Interviewer: The target is a protease inhibitor I42 family protein from Desulfovibrionaceae.

Target sequence: MLFCNGCGMFGLGGPGDVVEQLGYGDKSARVTLEPGETLRLVVRDPGDGGYVFSGTVFDPKVLDLIKVYDEDPETAMLGDFGARHFIFRALRGGETDVVIKIERPGQTPEEYQRQPVTVE

Starting nanobody, numbered sequentially: QVQLQESGGGLVQPGGSLRLSCAASGTILSESDTGWYRQAPGKERELVASIFSNGLPAYAESVEGRFTISRDNVKNTLYLQMNSLKPEDTAMYYCRDADTNSWGQGTQVTVSS

Structure prediction before any mutation:
Amino acid sequence: MLFCNGCGMFGLGGPGDVVEQLGYGDKSARVTLEPGETLRLVVRDPGDGGYVFSGTVFDPKVLDLIKVYDEDPETAMLGDFGARHFIFRALRGGETDVVIKIERPGQTPEEYQRQPVTVE
Amino acid sequence: QVQLQESGGGLVQPGGSLRLSCAASGTILSESDTGWYRQAPGKERELVASIFSNGLPAYAESVEGRFTISRDNVKNTLYLQMNSLKPEDTAMYYCRDADTNSWGQGTQVTVSS
Repeated sequence: MLFCNGCGMFGLGGPGDVVEQLGYGDKSARVTLEPGETLRLVVRDPGDGGYVFSGTVFDPKVLDLIKVYDEDPETAMLGDFGARHFIFRALRGGETDVVIKIERPGQTPEEYQRQPVTVE
Repeated sequence: QVQLQESGGGLVQPGGSLRLSCAASGTILSESDTGWYRQAPGKERELVASIFSNGLPAYAESVEGRFTISRDNVKNTLYLQMNSLKPEDTAMYYCRDADTNSWGQGTQVTVSS
């Protein structure tokens, strides 16, 4: 099924493809996305304090978390514990914080990082 | 053929608890990204909680601290523990396997005094 020449010129790409945000601690700057854009939130491993990542919280009306993967540390590099990548897709206009949670096993999860996001 | 069967819904008072189960066949939940969604009358279906194949959970902010998603790989079953239930949690709850885009038939949760 072919669609027509008479429809005029469209941009067939969505809004910008990827917005990267390197999240370090709780001081991340607000990220603004258009619907359809992707946010790659890179969060450093919390290190050797006994903490592990324990979850992610956000408003799913605004963002969709579509992929999570780990970036391994280089084995020869001291102090590099790696990072976890959270891939979000912007759905509709709104605001949400993306909260990354960590925990020591057996204890209440706590906020590690908060990334404010606006979709407009 | 993938089949997902939810159970554990019911009528409960505000502040109460329920545990939903989703028994799966034709797919291996520990190898999939899976989750719970809900739909209230007149509203769009929305994500409640998901768990990736690597075991990492994600939660809608509206349920954070009250709901816990988990998976039993031996029984191939996905769970949603729901605590401190509110009338706003009233909805049909659906289990989803995102890798196959498969849905269960749903289980009704009604929170009413």

Designer: All structures and binding outcomes here are computed, not measured.

Interviewer: In the binder's CDR2, F52 rests on target L65, K67 and V68, L56 on target F53, V68 and F86, and Y59 makes backbone hydrogen bonds with target T56 and F58. Assume F52->M, L56->I and Y59->I are introduced. Is binding predicted to drop?

Designer: No, it's predicted to rise, making this the best design so far. M52 and I59 keep their predecessors' contacts, while I56 touches only V68. Binder N54 gains a hydrogen bond to the target's V68 backbone, and binder P57 an extra one to target T56. No single substitution can take the credit.

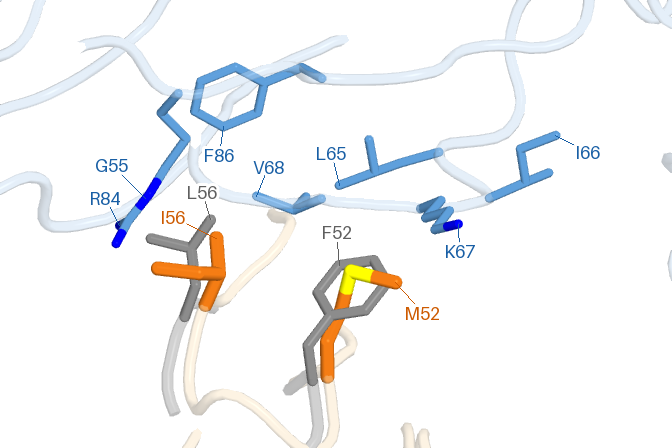
L56->I and F52->M near target L65, V68 and F86, with old side chains gray, new ones orange and target residues blue. These views use one predicted model apiece and draw its polar contacts as dashes; only those that persist from model to model count as bonds in the text.

Interviewer: Binder T34, in CDR1, has no lasting contact, P57 lies against target S54 and G55 and bonds to T56, and I59 pairs with the target backbone. True or false: T34->V, P57->L and I59->Y would boost predicted affinity.

Designer: False; it goes down. L57 makes backbone bonds with target S54 and T56 but loses proline's packing, which may matter. Y59 keeps the pairing, and V34 stays out of contact.

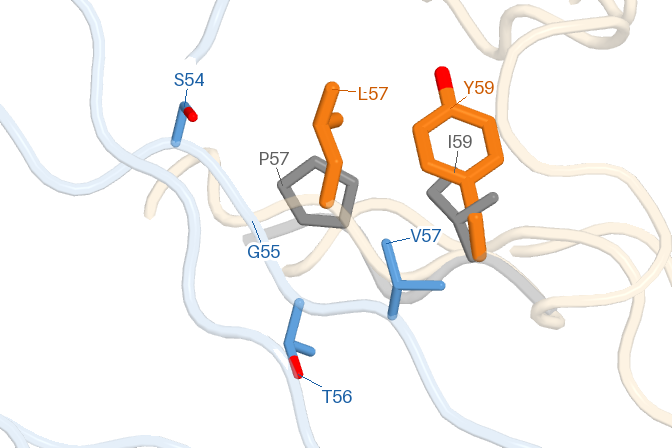
P57->L and I59->Y beside target S54 to V57.

Interviewer: If P57->T and I59->S are made along that same target strand, with N101->Q at a noncontacting CDR3 position, is the binder stronger or weaker?

Designer: Much weaker, by prediction. T57 hydrogen-bonds to the backbone of target S54 and T56, S59 keeps its pairing, and Q101 makes no steady contact. The packing at 57 is gone again, though the three effects can't be separated.

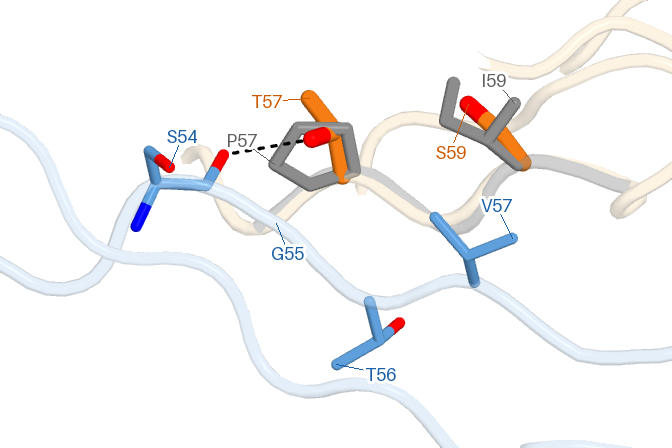
P57->T and I59->S beside target S54 to V57.

Interviewer: Binder I59 meets target T56 and F58 through its backbone. Assume I59->M alone. Is binding predicted to drop?

Designer: Yes. The pairing survives, and binder L47 and I56 newly touch target F58 and F53 respectively, but binder P57 loses its extra bond to T56. Isoleucine branches at its beta carbon, which favors an extended backbone, so flexible methionine may hold this segment less well.

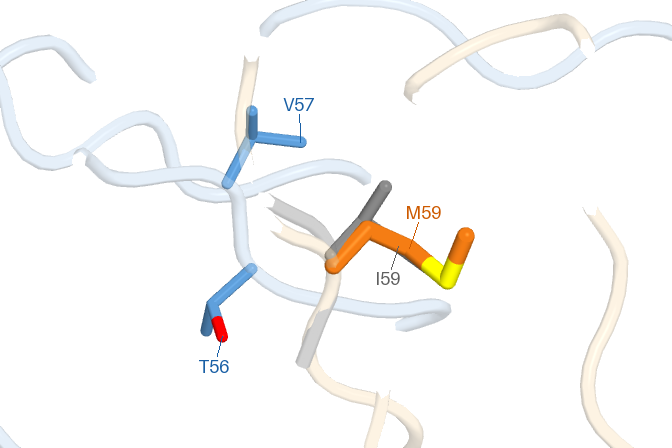
I59->M near target T56 and V57.

Interviewer: Binder A58 sits against target F58. True or false: A58->H would boost modelled affinity.

Designer: False; it falls sharply, and the binder finds no reliable placement. Probably there is too little room for a ring between the closely paired chains.

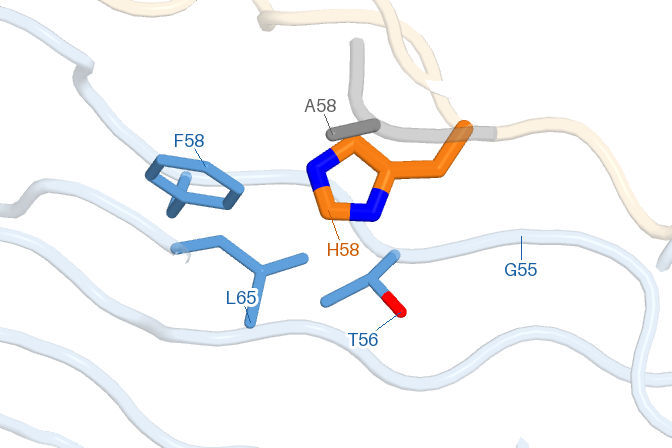
A58->H among target G55, T56, F58 and L65.

Interviewer: Binder N54 bonds to the target's V68 backbone, while P57 and I59 line the strand around target T56. With N54->R, P57->Y and I59->P, is the binder stronger or weaker?

Designer: It's predicted to be far weaker, with no trustworthy binding arrangement. Proline lacks the amide hydrogen that backbone pairing uses, so P59 is a plausible cause, though the two bulkier residues could contribute.

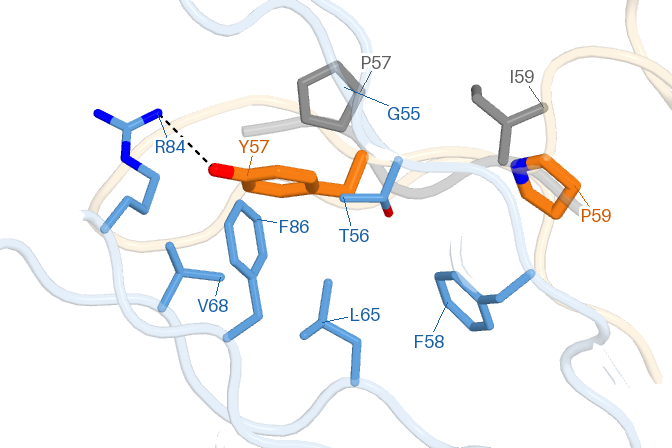
P57->Y and I59->P with target G55, T56, F58 and V68.

Interviewer: Assume I59->H, at the binder position paired with target T56 and F58. Is binding predicted to drop?

Designer: Yes, steeply, and the complex becomes too uncertain to read contacts from. Histidine's unbranched beta carbon and polar ring may support this strand poorly.

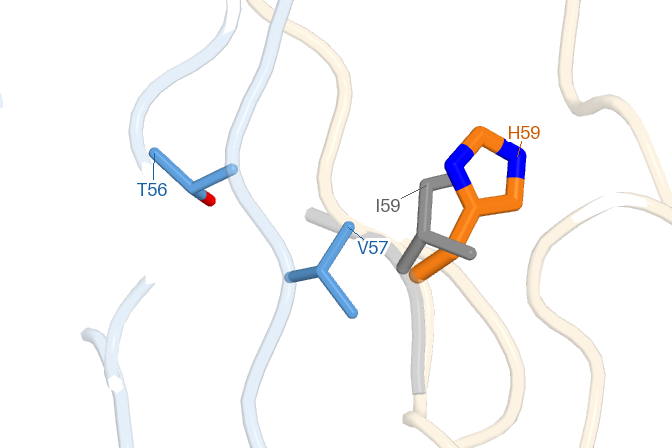
I59->H near target T56 and V57.

Interviewer: True or false: I59->Y alone, restoring the original residue at that backbone pairing, would boost predicted affinity.

Designer: False; it goes down a long way. Y59 retains both backbone partners, and binder P57 loses its extra bond to target T56, which hardly explains so large a fall. The result does suggest that Y59->I helped the first candidate.

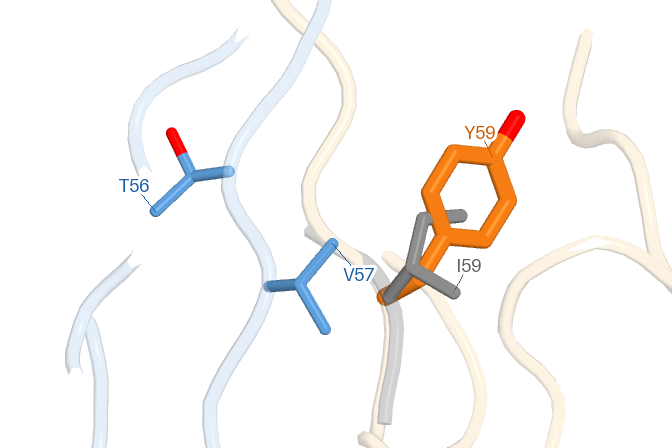
I59->Y near target T56 and V57.

Interviewer: Binder N54 and I56 both contact target V68, and A58 touches target F58. If N54->S, I56->A and A58->L are made, is the binder stronger or weaker?

Designer: Far weaker in the prediction, with no dependable docked position. Leucine may crowd position 58, as histidine seemed to, while alanine at 56 would offer little packing surface.

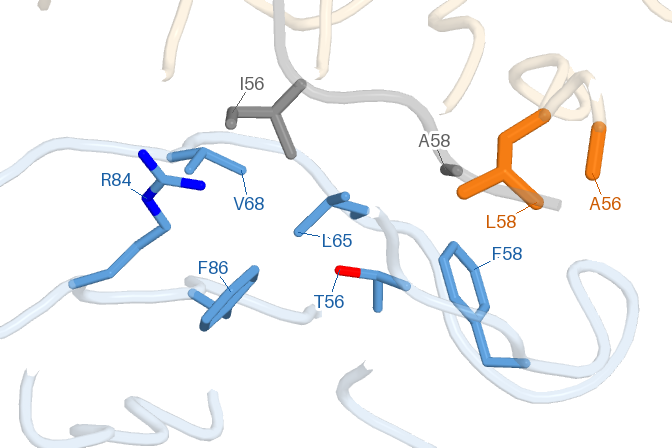
A58->L and I56->A among target T56, F58, V68 and F86.

Interviewer: Binder I56 touches only target V68. Assume I56->H. Is binding predicted to drop?

Designer: No, it's predicted to rise, and this becomes the best design so far. H56 lies against target G55, V68 and F86 and hydrogen-bonds to T56 and R84. A flat ring with polar atoms seems to suit this partly hydrophobic, partly polar site. Binder P57 loses its extra bond to T56, so that bond appears dispensable.

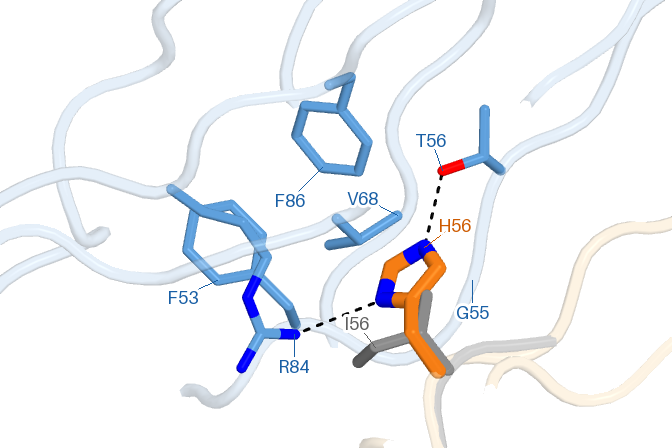
I56->H among target G55, T56, V68, R84 and F86.

Interviewer: True or false: H56->F, replacing the ring that bonds to target T56 and R84, would boost computed affinity.

Designer: False; it stays level, so H56 remains. Phenylalanine loses both hydrogen bonds but covers target F53 through T56, V68 and F86. Broader packing apparently makes up for them.

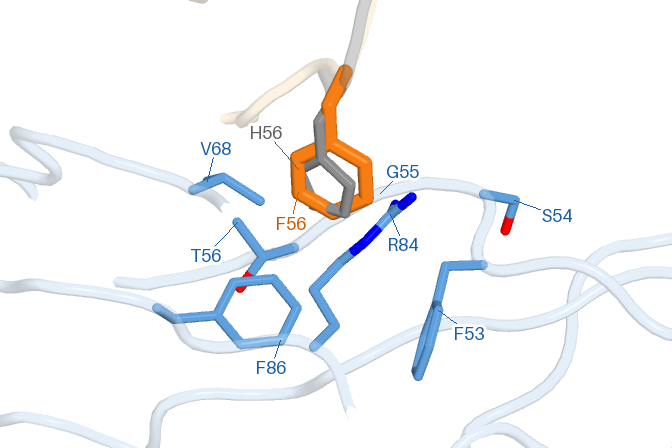
H56->F among target F53, T56, V68, R84 and F86.

Interviewer: Binder D33, in CDR1, grazes target I66, P57 covers target S54 and G55, and I59 pairs with the strand. With D33->P, P57->D and I59->V, is the binder stronger or weaker?

Designer: The prediction is much weaker. V59 keeps the pairing and touches target V57, and binder A58 reaches target T56. However, P33 has no stable contact and D57 retains only its backbone bond. Since valine resembles isoleucine, I suspect the other substitutions, though none is isolated.

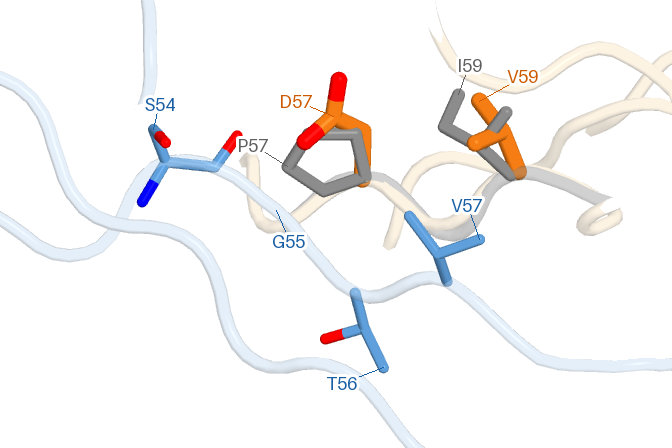
I59->V and P57->D beside target S54 to V57.

Interviewer: Assume those same binder residues, by target I66 and the paired strand, instead undergo D33->M, P57->T and I59->W. Is binding predicted to drop?

Designer: Yes, greatly. M33 settles against target I66, and W59 reaches G55 while staying paired. But T57 only brushes the strand, losing its backbone bond, and binder M52 leaves target L65. The large tryptophan may be displacing its neighbors.

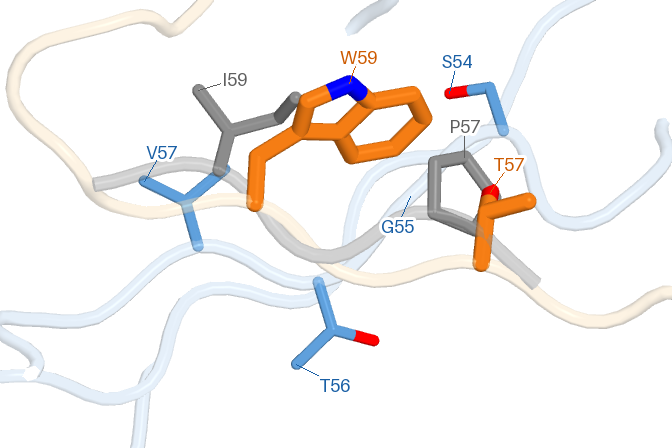
I59->W and P57->T beside target S54 to V57.

Interviewer: True or false: P57->R alone, where the binder's proline rests on target S54 and G55, would boost predicted affinity.

Designer: False; it goes down. R57 keeps the backbone bond with target T56 but loses that packing. Proline's compact, rigid ring probably both fits this surface and steadies the binder's backbone.

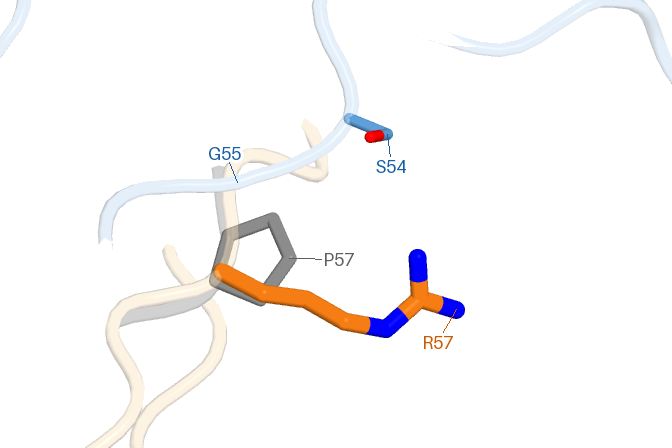
P57->R beside target S54 and G55.

Interviewer: Binder M52 touches target L65, K67 and V68. If M52->V is made, is the binder stronger or weaker?

Designer: Neither; predicted binding is comparable, and M52 stays. Valine loses K67 but keeps L65 and V68, suggesting that those hydrophobic partners matter more.

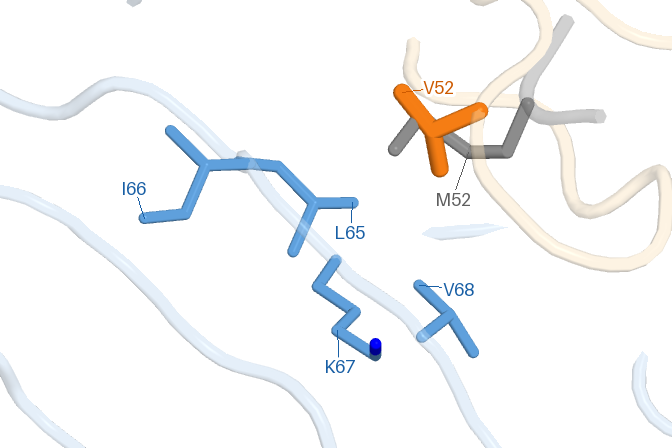
M52->V beside target L65 to V68.

Interviewer: Assume I59->T, at the binder's backbone link to target T56 and F58. Is binding predicted to drop?

Designer: No, it's predicted to stay level, and I59 is retained. Threonine preserves the pairing and is also beta-branched, so shape may count for more here than hydrophobicity.

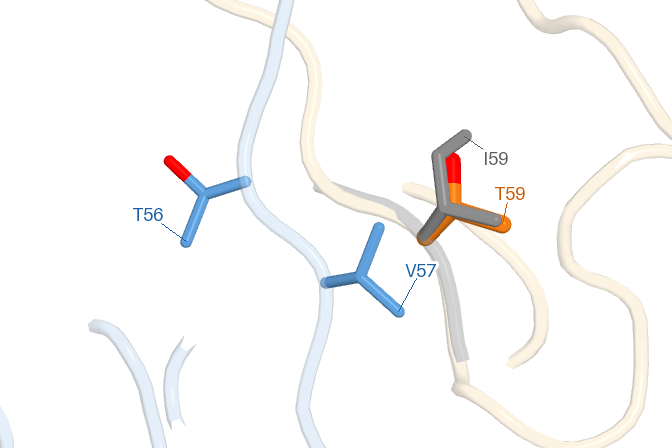
I59->T near target T56 and V57.

Interviewer: Binder M52 touches target L65, K67 and V68, N54 now rests on V68, and H56 bonds to target T56 and R84. True or false: M52->F, N54->D and H56->Y would boost predicted affinity.

Designer: True, it goes up, giving a new best design so far. F52 adds target I66 to its contacts. Y56 covers target F53 through T56, V68 and F86, and hydrogen-bonds to G55's backbone and to T56. D54 has no persistent contact, while binder E61 gains a hydrogen bond to target T96. Tyrosine plausibly combines broad packing with polar bonding, though its share isn't isolated.

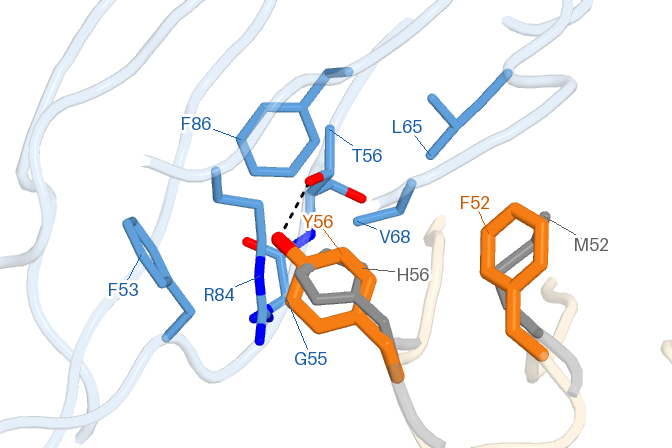
H56->Y and M52->F near target F53, T56, L65, V68 and F86, with the old binder laid onto the new pose.

Interviewer: Binder D54 has no steady partner. If D54->N is made, is the binder stronger or weaker?

Designer: Neither; the prediction is much the same, so D54 stays. Asparagine only skims target V68, which suggests that N54->D contributed little to the preceding gain.

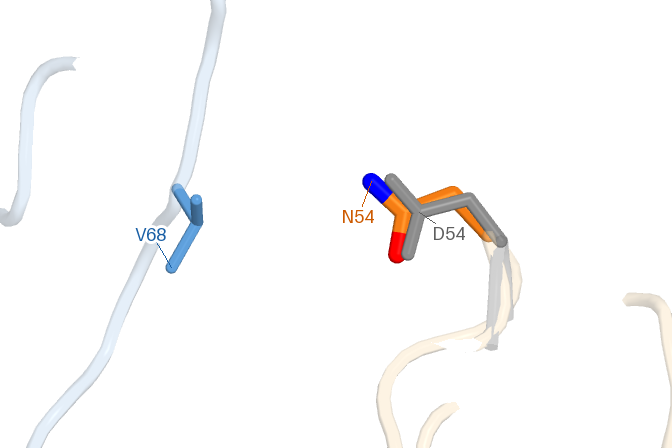
D54->N near target V68.

Interviewer: Which design is best overall?

Designer: The one that differs from the start by N54->D, L56->Y and Y59->I, with F52 restored. It is predicted to bind far better than the starting nanobody, with a confidently modelled interface.

Final sequence: QVQLQESGGGLVQPGGSLRLSCAASGTILSESDTGWYRQAPGKERELVASIFSDGYPAIAESVEGRFTISRDNVKNTLYLQMNSLKPEDTAMYYCRDADTNSWGQGTQVTVSS

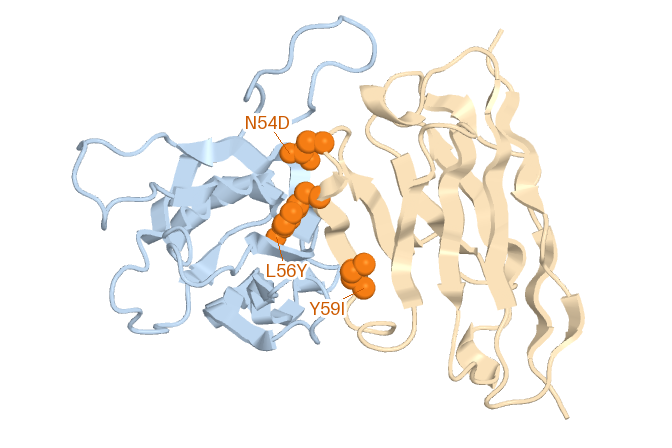
The whole final complex, with the target pale blue, the binder pale orange and side chains that differ from the start as orange spheres.

Interviewer: What does this target want from a binder?

Designer: The predictions favor backbone pairing with target T56 and F58, supported by proline at binder position 57, a small alanine at 58, and beta-branched isoleucine or threonine at 59. Position 56 favors an aromatic ring against target V68 and F86, with tyrosine in the best design. Position 52 accepts several hydrophobic side chains against target L65 and V68.

The binder's framework completes the modelled interface. E44, E46 and E64 form salt bridges with target R92, K61 and K101 respectively, L47 and A60 rest on target P60, and E61 bonds to target F58 and T96. These positions are never varied, so their importance is untested.

The predictions argue against replacing the binder's P57, enlarging A58, or putting methionine or an aromatic ring at 59.